The starting design is a nanobody that sits against a phage tail assembly protein from Selenomonadaceae, touching it with all three CDR loops and part of its framework. Any effect on binding described here is a prediction, with structures and outcomes alike computed rather than measured.

Target sequence: MKKETVFETADGKKLHLSLNIRDMMAIERDIDCSLFAVMTDVGMGYMRSMTVKFTASVLRHAMPKGTTEEDAEKLIEEHCHAGGTLDGLNTVVLNTLFATGMFTPGKVEEAAEEK

Starting nanobody: QVQLQESGGGLVQAGGSLRLSCAASGNLSSFSFMGWYRQAPGKEREFVAGIFEEYTMYADSVKGRFTISRDNAKNTVYLQMNSLKPEDTAVYYCAAKRSLSGPLYWGQGTQVTVSS

Predicted complex (target, then binder):
Amino acid sequence: MKKETVFETADGKKLHLSLNIRDMMAIERDIDCSLFAVMTDVGMGYMRSMTVKFTASVLRHAMPKGTTEEDAEKLIEEHCHAGGTLDGLNTVVLNTLFATGMFTPGKVEEAAEEK
Amino acid sequence: QVQLQESGGGLVQAGGSLRLSCAASGNLSSFSFMGWYRQAPGKEREFVAGIFEEYTMYADSVKGRFTISRDNAKNTVYLQMNSLKPEDTAVYYCAAKRSLSGPLYWGQGTQVTVSS
Repeated sequence: MKKETVFETADGKKLHLSLNIRDMMAIERDIDCSLFAVMTDVGMGYMRSMTVKFTASVLRHAMPKGTTEEDAEKLIEEHCHAGGTLDGLNTVVLNTLFATGMFTPGKVEEAAEEK
Repeated sequence: QVQLQESGGGLVQAGGSLRLSCAASGNLSSFSFMGWYRQAPGKEREFVAGIFEEYTMYADSVKGRFTISRDNAKNTVYLQMNSLKPEDTAVYYCAAKRSLSGPLYWGQGTQVTVSS
């Protein structure tokens, strides 16, 4: 099943973000880098691949068909002008990528059992 | 300042198990990322397992054998290591970030030695 995240804009709109394989291929073309390499860096605690271009590309392709590069740029600007941060927006971006299931099969378990 | 303290390392026979713990100063919910890394002598530090938000990630070499988990009430992250192999021998480090743009904080490390 398709998985999505929801992002609420500063003016109260709810954006439904999801990525399919074609979207991910388009992101890789935009950033000229594999998403596996990006997510490996993230897993290692390194954010050097999370450029503003990366953020804009994921947002563009996670939004409905016909969304332009300019639309994604305006979204970032509006988010930041309303007091948001790129860290907050990139958290949404990473959650959207993880929701595809392509980079991890599951979610963290609470430690209920001992050894 | 973030302080991380690993424990649970030791000597174990191949095929055995160990559980590593990483106790954090402060509230685990304040970290955007927490994870485990390892470094064998003469090699580069490598990623083992991590938690971003509610999602886990594993290095291919440990998938199916290691499980990362957390206990927010104890501010502790665990690494359950099963079916240990000699190549798992390394110093294991806990690491965390409070924000995506912030620094990565490291623990002091705990030695894991797997004998054949």

Residues are numbered sequentially along each chain, not by an antibody scheme. In the binder's CDR2, Phe52, Tyr55 and Met57 gather around the target's helical Phe98, while Glu54 and Thr56 pair backbone to backbone with the target loop from Gly106 to Val108. In CDR3, Leu100 and Ser101 meet the same helix near target Asp87 and Asn90. The binder's Phe33, Tyr37, Phe47 and Lys97 cover the target's Gly43 to Gly45.

The first candidate combines I51W, Y55V and M57Q, and is predicted to bind far worse. Originally, binder Ile51 rests on target Val108, Tyr55 on Asn95, Phe98, Thr104 and Lys107, and Met57 on Gly43 and Phe98. The variant has no reliable placement on the target. Added bulk, a lost ring or new polarity could each be responsible.

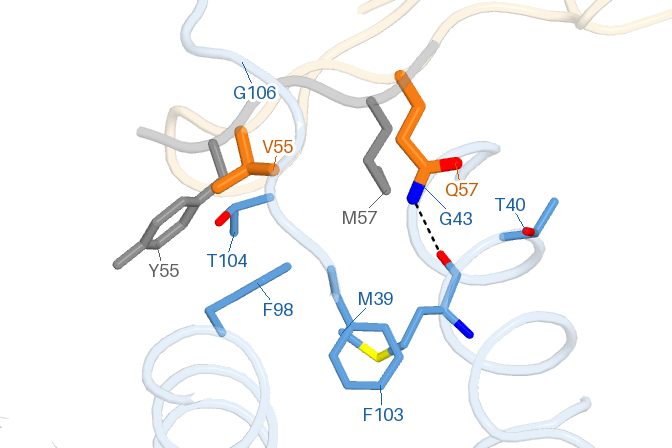
Y55V and M57Q near target Gly43, Phe98 and Thr104, with old side chains gray, new ones orange and target residues blue. In every panel, a dashed line is a polar contact in that particular model; the text goes by what most predictions agree on, which may be fewer bonds.

Y55I alone is predicted to be very harmful, and leaves the binding geometry uncertain. Isoleucine is hydrophobic, but short and branched, so it probably cannot span the target surface from Asn95 to Lys107 as the flat tyrosine does.

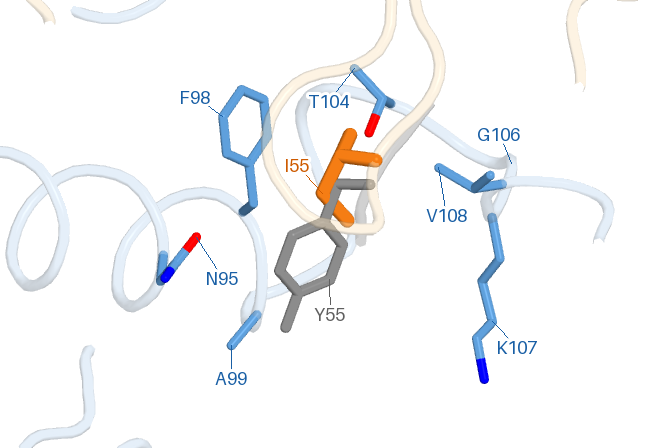
Y55I beside target Asn95, Phe98, Thr104 and Lys107.

Together, I51V, Y55S and T56D are predicted to impair binding severely, with no trustworthy complex to inspect. Serine removes the binder's ring at 55, and the other swaps alter side chains that lie on target Val108. Aspartate may be a poor neighbour for that nonpolar residue, but its effect is not isolated.

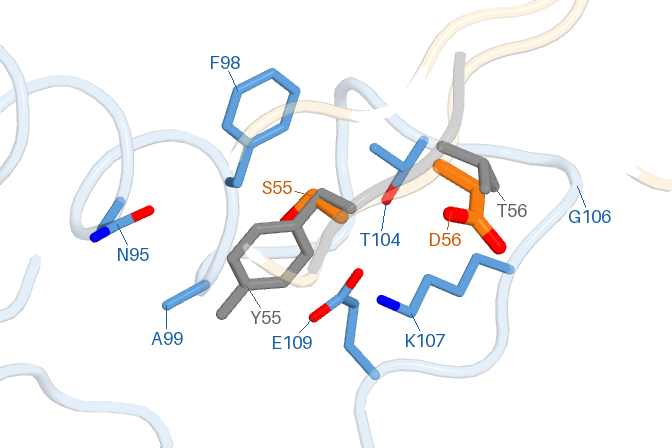
Y55S and T56D with target Phe98, Thr104, Gly106 and Lys107.

In CDR3, the pair K97R and L100N is far inferior by the score. Binder Lys97 normally hydrogen-bonds to the backbone of target Gly45, and Leu100 lies against Met47, Asn90 and Leu94. The swaps keep the positive charge and make a hydrophobic side chain polar, but the model cannot place this variant with confidence, so the cause stays open.

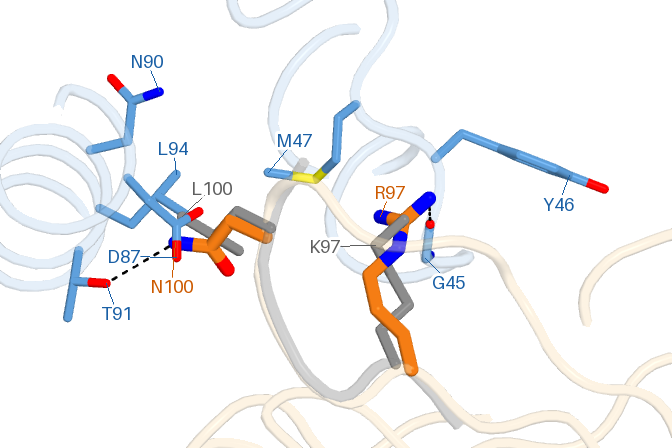
K97R and L100N near target Gly45, Met47, Asn90 and Leu94.

A candidate carrying F33S, Y55F and M57R is predicted to bind much worse, and finds no convincing position. It removes the binder ring covering target Gly45, drops the hydroxyl of Tyr55 and puts a charge beside target Phe98. Any of these might be costly.

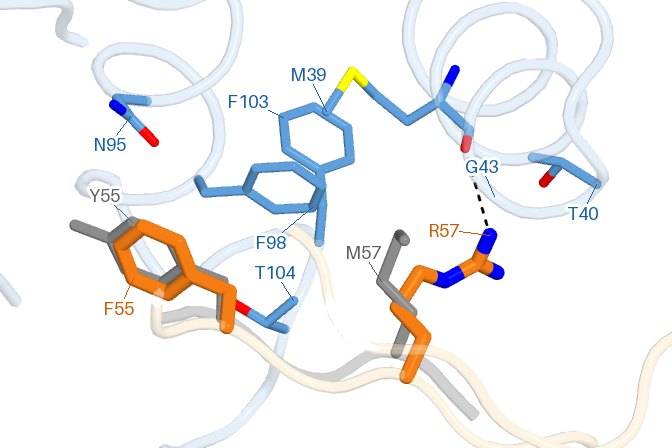
Y55F and M57R among target Gly43, Asn95, Phe98 and Thr104.

F33T, Y55F and L100G are jointly predicted to be very harmful, again without a dependable structure. Glycine gives up the binder's side-chain packing on target Met47 and Leu94. Both candidates with Phe55 also lose Phe33, so neither shows whether the tyrosine hydroxyl matters. The best design so far remains the starting one.

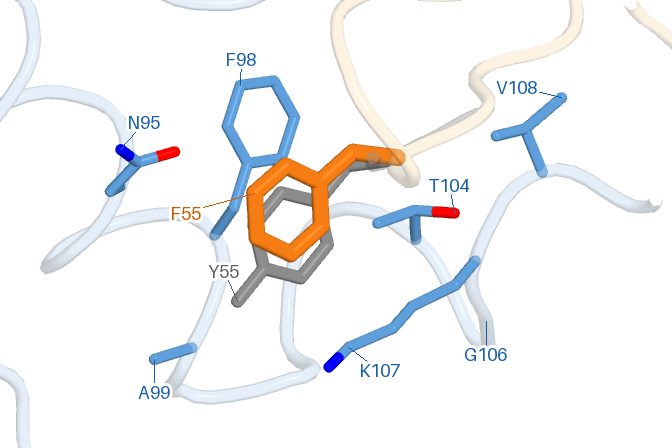
Y55F laid onto the earlier design's pose, near target Asn95, Phe98 and Thr104.

The combination K97R, R98Y and L100N is predicted to improve binding, and becomes the best design so far. Binder Arg97 keeps the bond to target Gly45 and now rests on Met47. Asn100 leaves Leu94 but hydrogen-bonds to target Asn90 and Thr91, and through its backbone to Asp87: an amide suits this polar stretch of helix.

Only R98Y separates this candidate from the earlier K97R and L100N pair, so it makes the difference in this setting. Yet neither arginine nor tyrosine at 98 holds a steady target contact. The effect may run through the shape of CDR3.

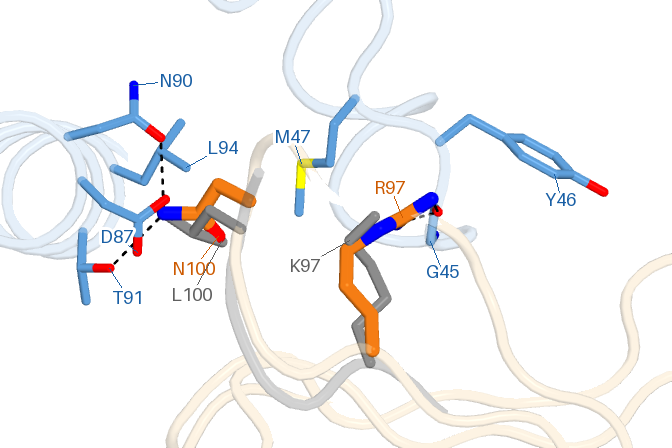
K97R and L100N facing target Gly45, Met47, Asp87, Asn90 and Thr91.

On this new background, T56Y with L104T is far inferior by the score, and no clear docking emerges. Binder Thr56 pairs with the backbone of target Gly106 and touches Val108, whereas binder Leu104 only grazes target Gly45. A large ring might crowd the backbone pairing, though the swaps cannot be separated.

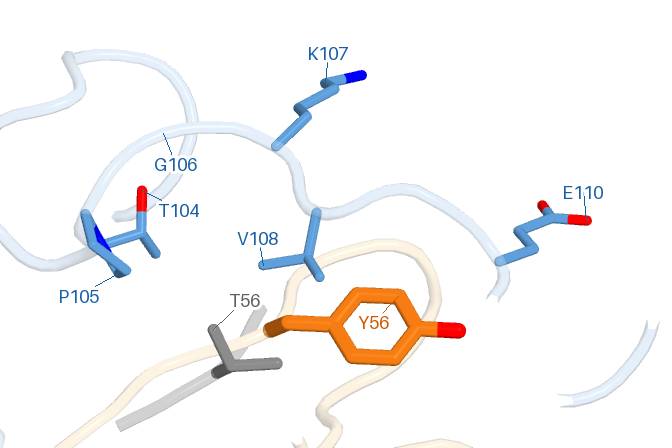
T56Y beside the target loop containing Gly106, Lys107 and Val108.

M34V, in CDR1, is predicted to impair binding. Neither side chain makes lasting contact with the target, so the contacts offer no explanation.

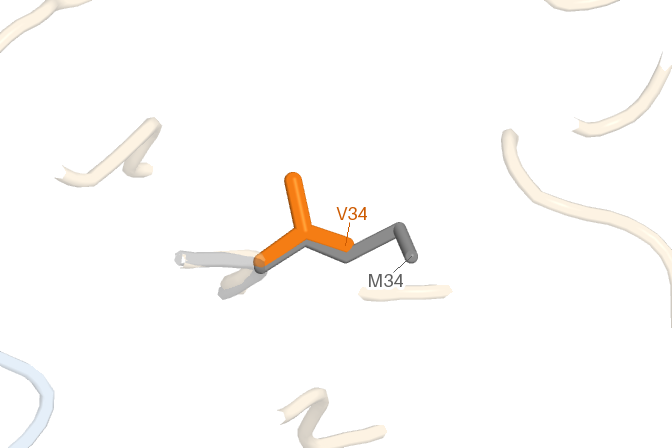
M34V, with no target residue close enough to be drawn.

With T56I, R97P and L104T, the nanobody is predicted to bind far worse and has no well-defined pose. Isoleucine removes the hydroxyl of binder Thr56 beside the target loop. Proline cannot supply Arg97's hydrogen bond to target Gly45, and may also distort the base of CDR3.

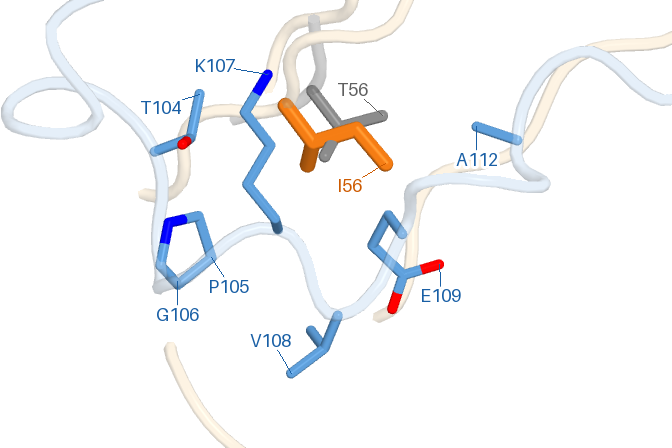
T56I near target Thr104, Gly106 and Val108.

M57I together with N100L is inferior by the score. Binder residue 57 trades target Gly43 for Phe98. The restored Leu100 regains target Leu94 and keeps the backbone bond to Asp87, but cannot hydrogen-bond to Asn90 or Thr91. That fits a preference for asparagine in this version of CDR3, although M57I may share the cost.

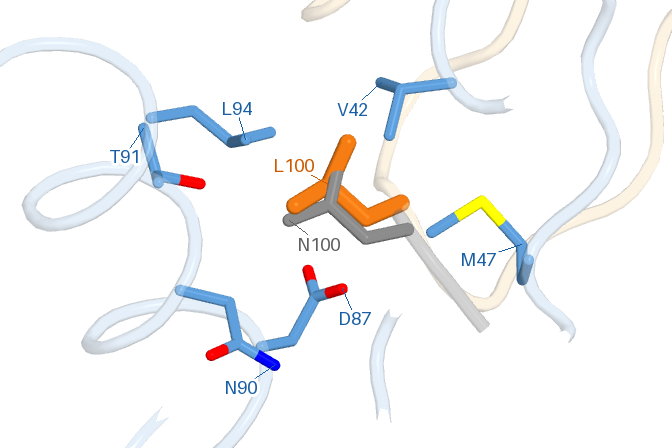
N100L among target Met47, Asn90, Thr91 and Leu94.

F52L and Y58K, both in CDR2, are predicted to do great harm, leaving the complex unresolved. Binder Phe52 lies against target Val42, Met47, Leu94 and Phe98, while Tyr58 has no persistent partner. The smaller leucine may underfill that hydrophobic patch, but the new lysine could also contribute.

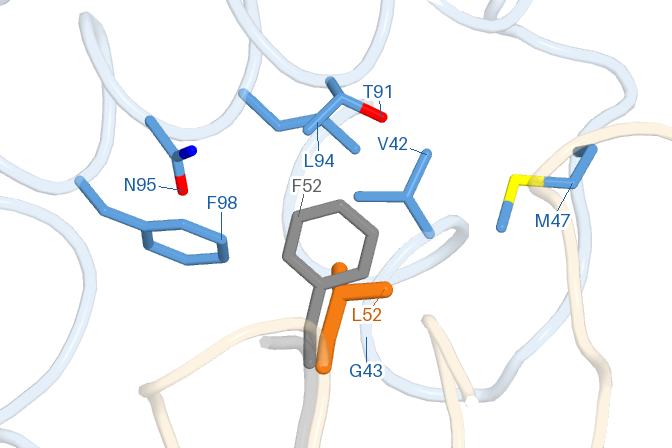
F52L with target Val42, Met47, Leu94 and Phe98.

The set S32L, M34V and L104Q is superior by the score and is carried forward. Binder Leu32 just brushes target Thr91, Val34 stays out of contact, and Gln104 loses the faint touch on target Gly45.

The larger changes occur elsewhere. Binder Glu53 gains a hydrogen bond to target Asn95, Tyr55 reaches Ala99, and Tyr37 shifts its backbone partner from Met44 to Gly43. This suggests the nanobody settles a little differently. M34V was unfavorable alone, so its companions either outweigh it or change its effect.

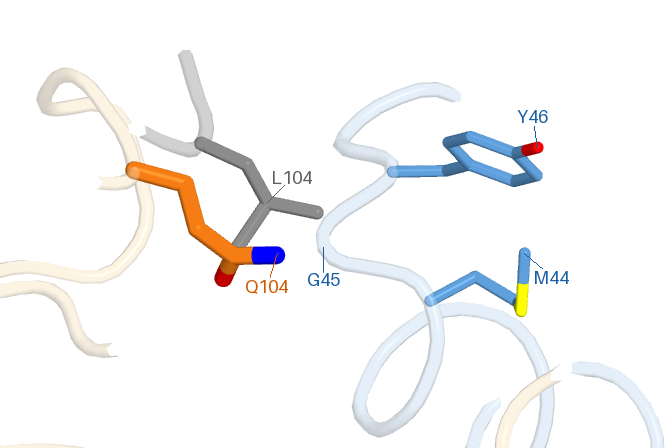
L104Q near target Met44, Gly45 and Tyr46.

F33W with Y58F is predicted to bind worse than the best design so far. Where binder Phe33 skims target Gly43, tryptophan hydrogen-bonds to that backbone and covers Met44 and Gly45. However, binder residue 58 leaves target Pro105, and the bonds from binder Glu53 to Asn95 and Thr56 to Thr104 disappear. The local gain may come at the expense of CDR2's fit.

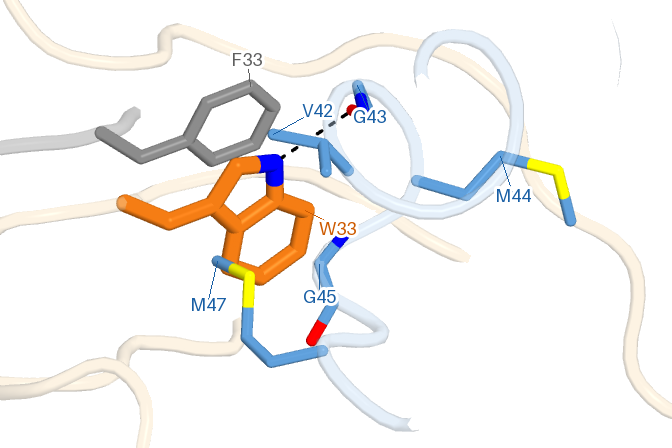
F33W against target Gly43, Met44 and Gly45.

L28I is predicted to be helpful, and joins the best design so far. This CDR1 position has no steady target contact before or after, and binder Thr56 even loses a hydrogen bond to target Thr104. The contacts do not account for the gain.

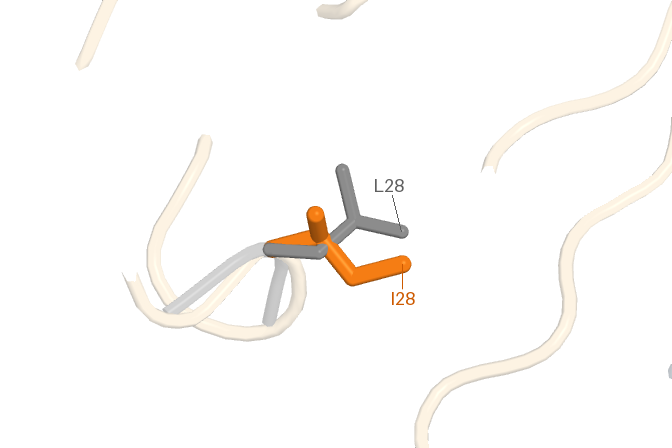
L28I, with no target residue near enough to appear.

F52Y and S101G together are predicted to bind better, and both are kept. Binder Tyr52 preserves the aromatic packing on target Val42, Leu94 and Phe98. Gly101 gives up serine's contact with Met47 and its side-chain bond to Asp87, but retains the backbone bond. Binder Tyr37 gains packing on Met44, while Asn100 loses a bond to Asp87. Glycine's flexibility might ease the loop's fit, though neither swap can be credited alone.

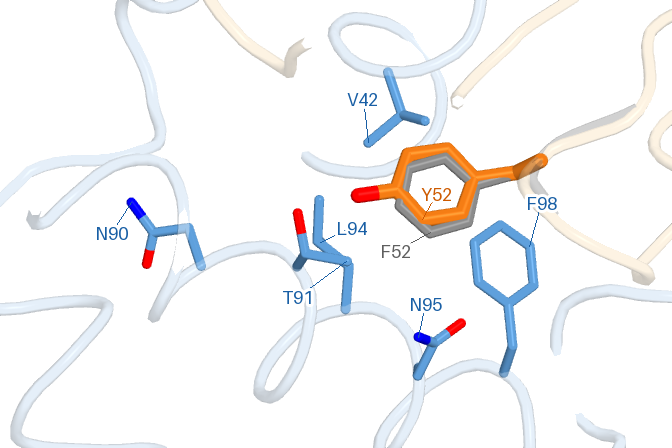
F52Y beside target Val42, Leu94 and Phe98.

Pairing F33N with T56Y is predicted to impair binding greatly, and the model cannot settle on a complex. Binder Phe33 had covered target Gly43, while Thr56 bonded to Thr104 and Gly106 and rested on Val108. Every replacement of Thr56 has fared badly, suggesting a close fit, though each came with other swaps.

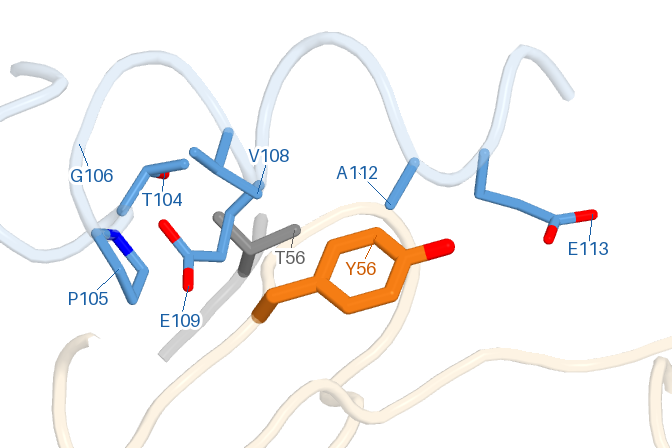
T56Y along the target loop at Thr104, Gly106 and Val108.

The best design overall carries L28I, S32L, M34V, F52Y, K97R, R98Y, L100N, S101G and L104Q. It is far superior to the start by the score, and its interface is confidently predicted.

Final nanobody: QVQLQESGGGLVQAGGSLRLSCAASGNISSFLFVGWYRQAPGKEREFVAGIYEEYTMYADSVKGRFTISRDNAKNTVYLQMNSLKPEDTAVYYCAARYSNGGPQYWGQGTQVTVSS

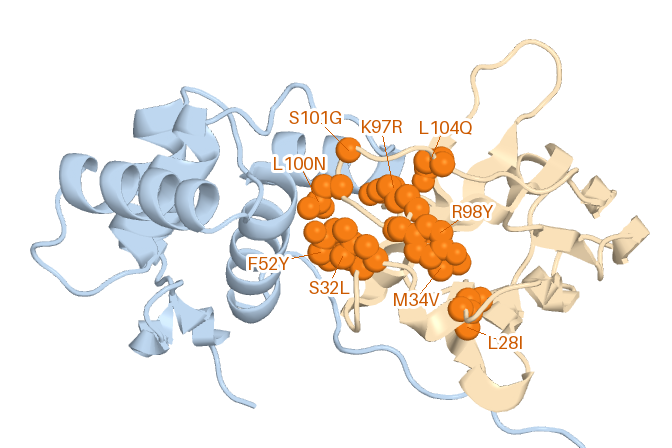
The whole final complex, with the target pale blue, the binder pale orange and side chains that differ from the start as orange spheres.

For this target, the predictions favor a binder with aromatic rings at 52 and 55 and methionine at 57, gathered around target Phe98. They favor keeping binder Ile51, Glu54 and the compact, polar Thr56 along the target loop at Gly106 to Val108. The framework extends that contact, with binder Arg70 pairing with the backbone of target Glu109 and Ala111, and Lys74 forming a salt bridge with Glu113. Binder Phe33, Tyr37 and Phe47 cover target Gly43.

In CDR3, the favored arrangement is Arg97 bonding to the target backbone, now at Val42, with Asn100 and Gly101 offering hydrogen bonds around target Asp87 and Thr91. The Arg97 and Asn100 pair is favored only in the company of Tyr98, so positions outside the interface also deserve attention. The clearest thing to avoid is a short, nonaromatic residue in place of Tyr55. On weaker evidence from combined swaps, the predictions also discourage replacing Thr56, removing the ring at 52, and making Phe33 either smaller or larger.